User: The target is a bacterial DUF458 domain-containing protein.

Target sequence: MGDGSCYHSPTLGKLSFTEVLDEILLMMSCAPEDQYEVVVGTDSQTYCDEVEYVSAIVVHRVGRGGRYFWRRMKDKRPISLRERIYREAWLSYETAEDLIRSLKERGISEFQLEIHVDIGRNGRTRDLVEEVVGMILGVGYRVRTKPEAYAASAVADKYT

Starting minibinder sequence: MKKKTSKAEFFAFFIILVRYAKLSKGNEEFKKLMSRNMTKYFNDEISLDEMEKEFEEFLKKLQ

Co-folded model of the target and the binder:
């Protein structure tokens, strides 16, 4: 997979998606009997005529520490609020699918994956969040929302 | 003027995206096509039928 996407790690700097997979495999190989949870989430910020999406992958051992990785993608406005929220959900779904497929190709299938929808709740936003939650559940993913969702918003706050 | 799209139509849209994403198996150029068509769809510049035709044509070229 020679995509141009660049992930980042707080300790390792810039990583390709393949290097992210290698780090996850290293983590799991060191304690193969532990339970692992993987969280994928995407958040966004709008600024002038641009939107920046931040997708995060969080991998942790249940009851222990973990690691996280993120990538940024800028796109052009205008987009509606619905498009932005749907795009966040879509990017999370897409990342989760890539991750599951790639880990399974490497022999790793014993982990829990959850998508976080970490979008502020007011009027119209609440309805749109419920729409994307329903879609994510409908395609078979576990989903969590605020206040329990944290993955992308924590990373976005750090690097915006 | 733009036509309001129902929640059912947005669900159908999402399911179509899921179907073709799975068929593309992570192809990066297809991801770019999909992203552009999402924008067109939300701007009422492409129908679901037209979007599917573009996705099918692209996938045929991969084979």
């Amino acid at each position: 997979m020679g995509d141009g996407s660049c992930y980042h790690s707080p300790t390792l700097g810039k990583l390709s998606f393949t290097e992210v997979l290698d780090e996850i495999l290293l983590m799991m190989s060191c304690a193969p009997e532990d339970q692992y949870e993987v969280v994928v989430g995407t958040d966004s910020q709008t600024y002038c005529d641009e939107v920046e999406y931040v997708s995060a992958i969080v991998v942790h051992r249940v009851g222990r520490g973990g690691r996280y990785f993120w990538r940024r993608m800028k796109d052009k406005r205008p987009i509606s609020l619905r498009e932005r929220i749907y795009r966040e959900a879509w990017l999370s779904y897409e990342t989760a699918e890539d991750l599951i497929r790639s880990l399974k190709e490497r022999g790793i299938s014993e982990f829990q994956l959850e998508i976080h929808v970490d979008i502020g709740r007011n009027g119209r936003t609440r309805d749109l969040v419920e729409e994307v939650v329903g879609m994510i559940l409908g395609v078979g993913y576990r989903v969590r929302t605020k206040p329990e969702a944290y993955a992308a918003s924590a990373v976005a706050d750090k690097y915006t | 003027m733009k036509k309001k799209t129902s929640k059912a139509e947005f669900f159908a849209f999402f399911i179509i995206l899921v179907r073709y994403a799975k068929l593309s198996k992570g192809n990066e150029e297809f991801k770019k096509l999909m992203s552009r068509n999402m924008t067109k769809y939300f701007n009422d510049e492409i129908s679901l039928d037209e979007m599917e035709k573009e996705f099918e044509e692209f996938l045929k070229k991969l084979q």

Model: Every structure and binding effect discussed here is computed, and none is measured.

User: What happens in the first round, with Val18Phe and Ser35Gly in the binder?

Model: The result is a large predicted loss, so the starting design remains the baseline. Val18, on the binder's first helix, rests against the target's Trp90, Tyr93 and Val139, while Ser35, on the second, hydrogen bonds to Arg87. The variant has no reliable placement on the target. Phenylalanine may crowd its site, and glycine removes a hydroxyl and tends to loosen helices, so either could be responsible.

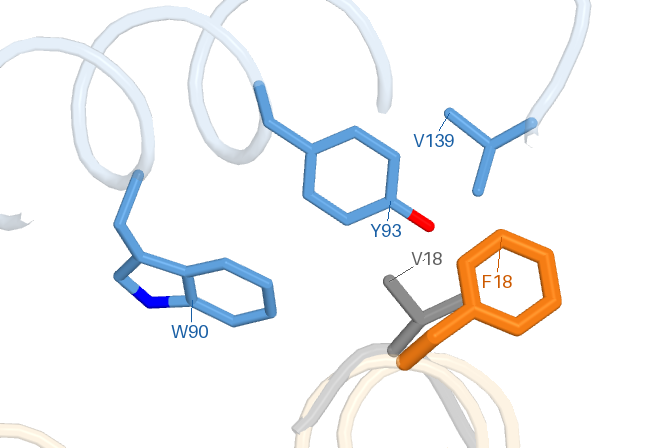
Val18Phe near the target's Trp90, Tyr93 and Val139, with the old side chain gray, the new one orange and target residues blue. Only one of the repeated predictions is pictured each time, with dashes for its possible hydrogen bonds; the text goes by what most predictions agree on, which may be fewer bonds.

User: What about Phe42His, on the second helix?

Model: This single change brings a large predicted loss. Phe42 lies against the target's Arg82, Glu83 and Tyr86, and histidine no longer reaches Arg82. The binder's Phe13 also loses Tyr86, although Thr39 picks up the target's Arg77. The patch probably suits a larger, less polar ring, and Phe42 stays.

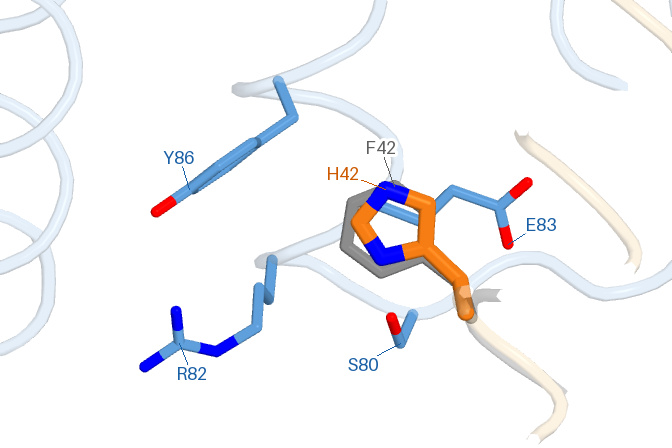
Phe42His beside the target's Arg82, Glu83 and Tyr86.

User: How do Ala21Lys and Glu28Arg fare together?

Model: They give a predicted loss and are dropped. Lys21, on the first helix, keeps alanine's contact with the target's Trp90, adds Glu94 and forms a salt bridge with Asp98, but sits near the positive Arg101. Arg28 removes glutamate's like-charge pairing with Asp3 and Asp98 without making a lasting contact. The binder's Phe14 gains Tyr86 and Tyr93, while Val18 loses Trp90 and Val139. Repulsion and disturbed packing may outweigh the new salt bridge.

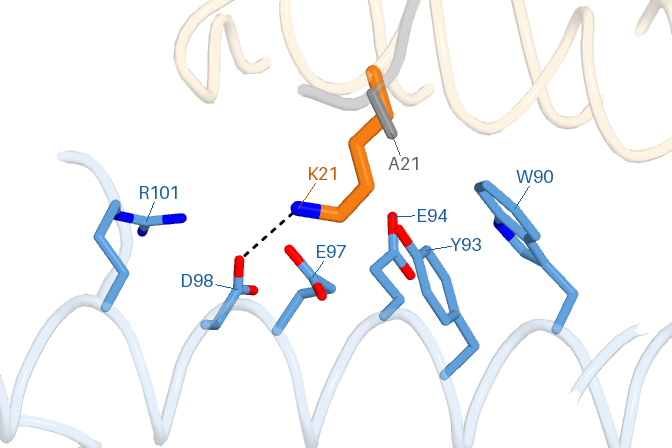
Ala21Lys among the target's Trp90, Glu94, Asp98 and Arg101.

User: And Phe11Met with Asn43Tyr?

Model: Predicted binding is essentially unchanged, and the baseline holds. On the first helix, Met11 touches the target's Met135 just as phenylalanine does. On the second, Tyr43 reaches Ile79, where asparagine has no stable partner. An added contact need not improve a design.

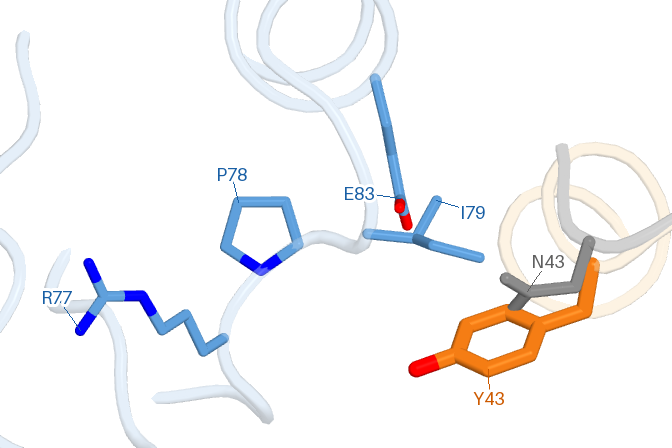
Asn43Tyr near the target's Arg77, Pro78, Ile79 and Glu83.

User: What comes of Ala21Tyr and Asn43Glu?

Model: A predicted gain makes this pair the new baseline. Where alanine touches only the target's Trp90, Tyr21 also lies along Glu94, Glu97 and Asp98, and hydrogen bonds to Asp98. Glu43 adds contact with Ile79. Tyrosine plausibly suits this border between aromatic and acidic surface, offering a ring and a hydroxyl without lysine's positive charge. Still, neither change is tested alone, so the credit belongs to the pair.

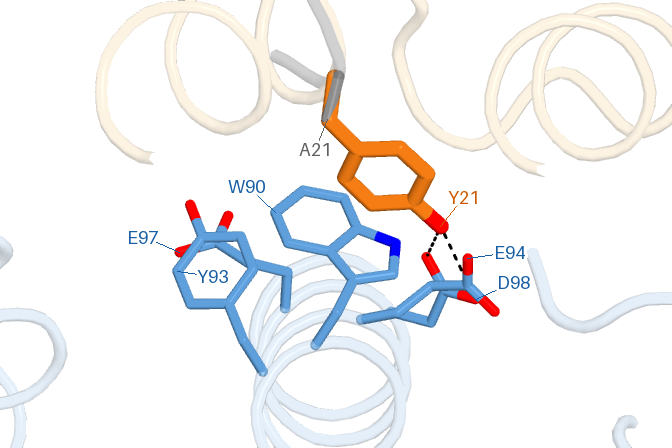
Ala21Tyr with the target's Trp90, Glu94, Glu97 and Asp98.

User: Where do Lys31Met and Met38Tyr lead?

Model: To a large predicted loss, with no trustworthy model of the complex, so neither is kept. Both sit on the second helix. Lys31 leans on the target's Glu94 and pairs with Asp98, a salt bridge that methionine cannot make. Met38 fits against Arg87 and Trp90, where a rigid ring might be too bulky. Their effects cannot be separated.

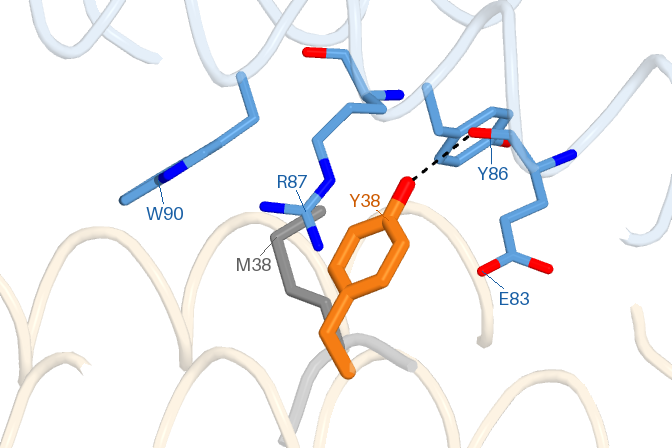
Met38Tyr near the target's Tyr86, Arg87 and Trp90.

User: How about Lys25His and Glu28Phe?

Model: The prediction stays about level, and both are set aside. Lys25, in the loop between the binder's helices, only grazes the target's Arg101, whereas His25 makes a backbone hydrogen bond to it. Phe28 removes a negative charge near Asp3 but finds no partner. This edge of the interface seems to matter little.

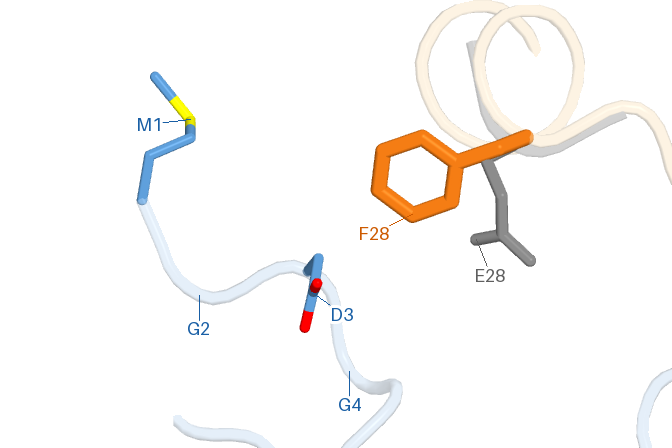
Glu28Phe near the target's Met1, Gly2, Asp3 and Gly4.

User: What does Phe11Gln do by itself?

Model: It produces a predicted gain and joins the baseline. Both side chains touch the target's Met135, so the contacts do not explain the difference. The position may be partly exposed to water, which would suit a polar amide better than a hydrophobic ring.

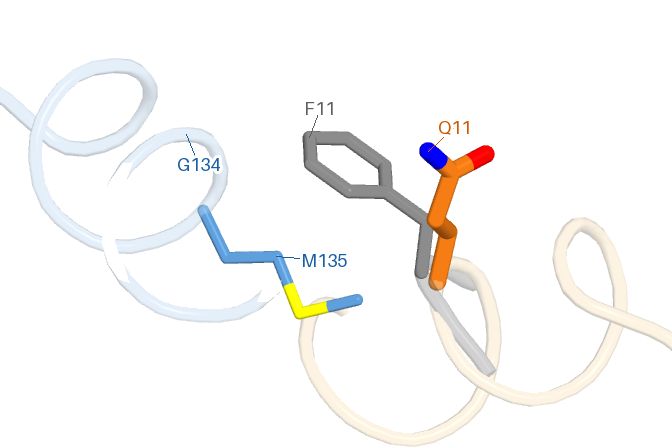
Phe11Gln beside the target's Gly134 and Met135.

User: And Gln11Leu at that same position?

Model: Leucine brings a predicted loss, so glutamine stays. Again the contact with the target's Met135 persists. The result fits a preference for a polar side chain here, even next to a hydrophobic target residue, though that remains an inference.

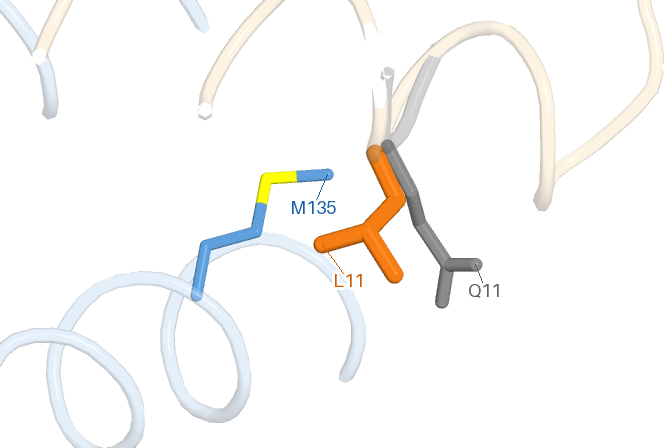
Gln11Leu next to the target's Met135.

User: What is the outcome of Val18Asn with Lys31Arg?

Model: The predicted loss is large, and the baseline stands. In the baseline, Val18 contacts the target's Tyr93 and Val139, while Lys31 touches Glu94 and pairs with Asp98, close to the positive Arg71. The variant cannot be placed with confidence, so its contacts are unknown. Asparagine puts a polar group against a hydrophobic patch, a plausible cost, but the bulkier arginine may contribute too.

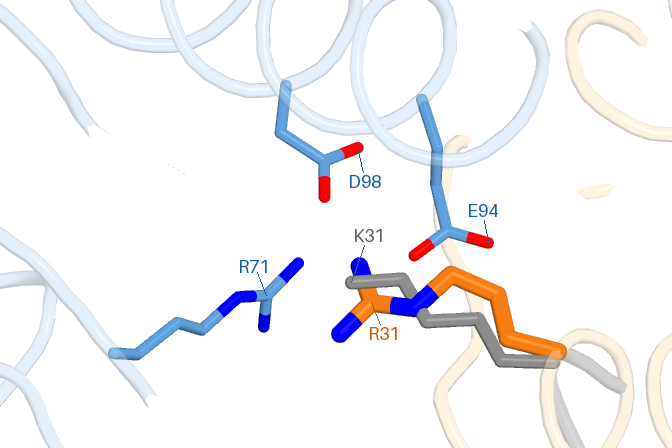
Lys31Arg, overlaid on the earlier design's pose, with the target's Arg71, Glu94 and Asp98.

User: What happens with Leu17Tyr and Gly26Arg?

Model: This round gives a large predicted loss, and both changes are discarded. Tyr17, on the first helix, still touches the target's Trp90. In the loop, Arg26 gives up glycine's faint contact with Asp98 and Arg101. The binder's Tyr21 gains Tyr93 and Lys25 pairs with Asp98, but Gln11 loses Met135 and Lys31 loses Glu94. The larger ring may displace its neighbors, or the loop may need glycine's flexibility.

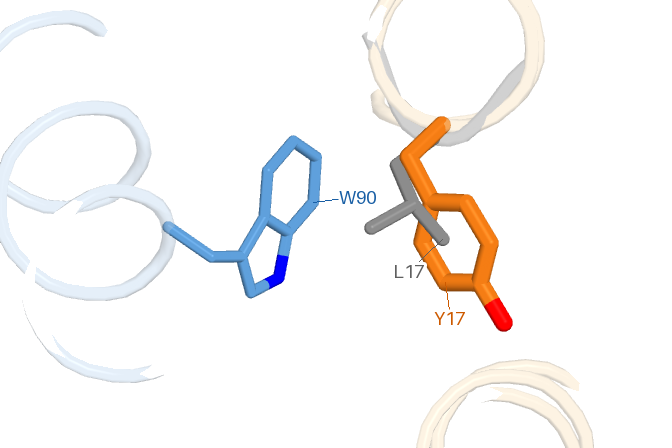
Leu17Tyr against the target's Trp90.

User: How do Thr39Ser and Glu43Met compare with the baseline?

Model: They make no appreciable predicted difference and are not adopted. On the second helix, Ser39 preserves threonine's hydrogen bond to the target's Arg87, suggesting that the hydroxyl is what counts. Met43 keeps the Ile79 contact but lacks the salt bridge that Glu43 makes with Lys76 in the baseline, so that bridge appears dispensable.

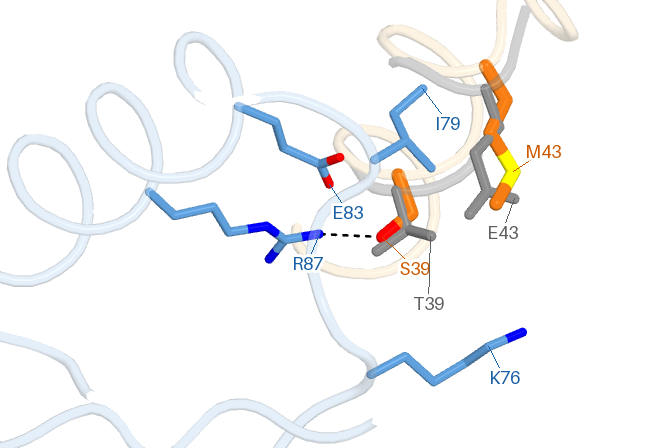
Thr39Ser and Glu43Met with the target's Lys76, Ile79, Glu83 and Arg87.

User: And Phe14Leu together with Met38Val?

Model: A large predicted loss follows, leaving the baseline as it is. Phe14, on the first helix, spans the target's Trp90 and Met135, while leucine touches Tyr86, Glu131 and Met135. Val38 keeps Arg87 and adds Tyr86, but it too lets go of Trp90. The binder's Phe10 moves from Arg82 and Tyr86 to Leu128 and Glu131. The smaller side chains probably leave Trp90 poorly covered, and a new salt bridge from the binder's Lys7 to Glu131 does not compensate.

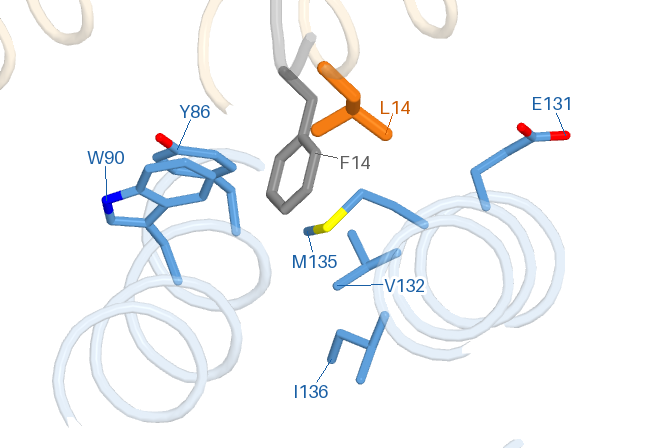
Phe14Leu among the target's Tyr86, Trp90, Glu131 and Met135.

User: What about Lys22Arg and Met34Ile?

Model: Together they yield a predicted gain and become the baseline. Lys22, on the first helix, simply lies against the target's Glu97. Arg22 adds a salt bridge to it and hydrogen bonds to Tyr93 and the backbone of Val139, as its branched guanidinium group can serve several partners. Ile34, on the second helix, keeps methionine's contact with Trp90. The arginine network is an appealing explanation, but isoleucine may also contribute.

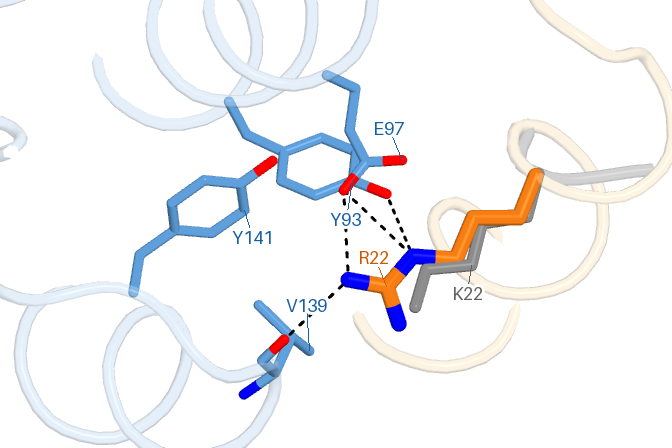
Lys22Arg with the target's Tyr93, Glu97, Val139 and Tyr141.

User: How does the design respond to Leu17Gly and Val18Ala?

Model: With a large predicted loss, so neither is carried forward. Gly17 hardly reaches the target's Trp90, which leucine covers. Ala18 retains Tyr93 and Val139 and adds a backbone hydrogen bond to Tyr93, but the binder shifts position. Its Phe14 gains Ala89, Tyr93 and Val139, while Phe13 loses Tyr86 and Ser35 loses its backbone hydrogen bond to Arg87. The missing bulk likely lets the first helix settle differently, and glycine may also destabilize it.

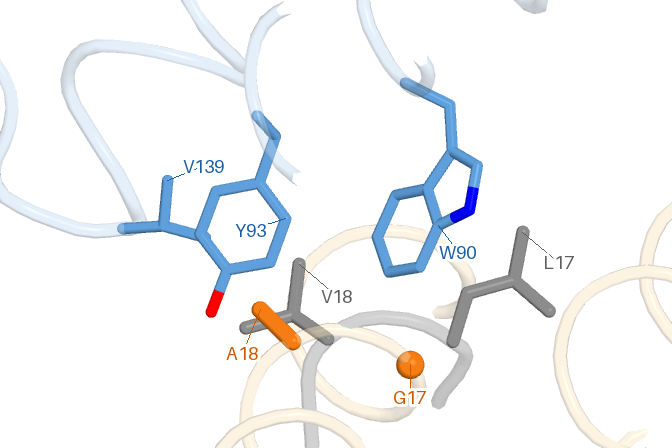
Leu17Gly and Val18Ala near the target's Trp90, Tyr93 and Val139.

User: What do Gln11Ile and Lys31Arg do?

Model: They come out as a predicted loss, and the baseline is retained. Ile11 touches the target's Met135 as glutamine does. Arg31 keeps the Asp98 salt bridge and adds one to Glu94, but approaches the positive Arg101. That repulsion could hurt, and the earlier leucine result also casts suspicion on a hydrophobic residue at 11.

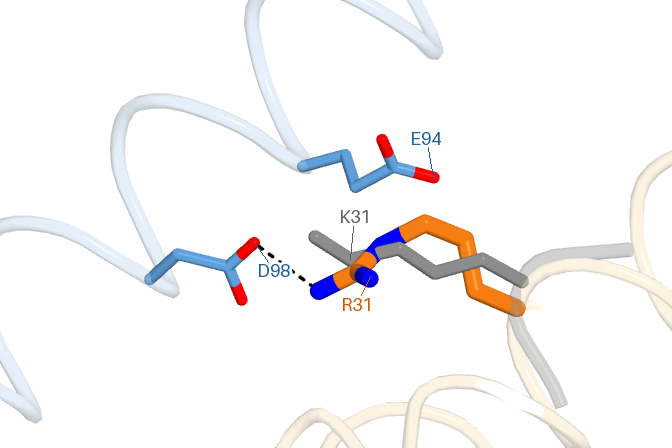
Lys31Arg beside the target's Glu94 and Asp98.

User: Which design is best overall, and what does this target want from a binder?

Model: The best carries Phe11Gln, Ala21Tyr, Lys22Arg, Met34Ile and Asn43Glu. It shows a large predicted gain over the start, with a confidently modelled interface.

Its sequence is: MKKKTSKAEFQAFFIILVRYYRLSKGNEEFKKLISRNMTKYFEDEISLDEMEKEFEEFLKKLQ

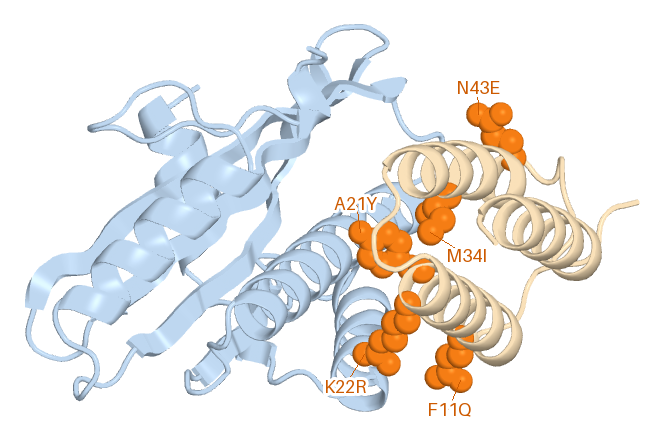
The whole final complex, with the target pale blue, the binder pale orange and side chains that differ from the start as orange spheres.

The predictions favor well-fitted hydrophobic side chains around the target's Trp90, supplied by the binder's Phe14, Leu17, Tyr21, Ile34 and Met38, with Val18 against Tyr93 and Val139. The binder's Phe10, Phe13 and Phe42 cover the Tyr86 patch, where Phe42 is clearly preferred to histidine.

Around that core, the models favor tyrosine at 21 reaching the target's Asp98, arginine at 22 for Glu97, lysine at 31 for Asp98, and small hydroxyl side chains at 35 and 39 for Arg87. Position 11 does best with polar glutamine, while 25, 28 and 43 seem tolerant.

The predictions argue against enlarging or shrinking core side chains at 14, 17, 18 and 38, making 18 polar, putting glycine in the helices, or bringing positive charge closer to the target's Arg101. Those warnings come from paired changes, so they are less certain than the preferences at 11 and 42.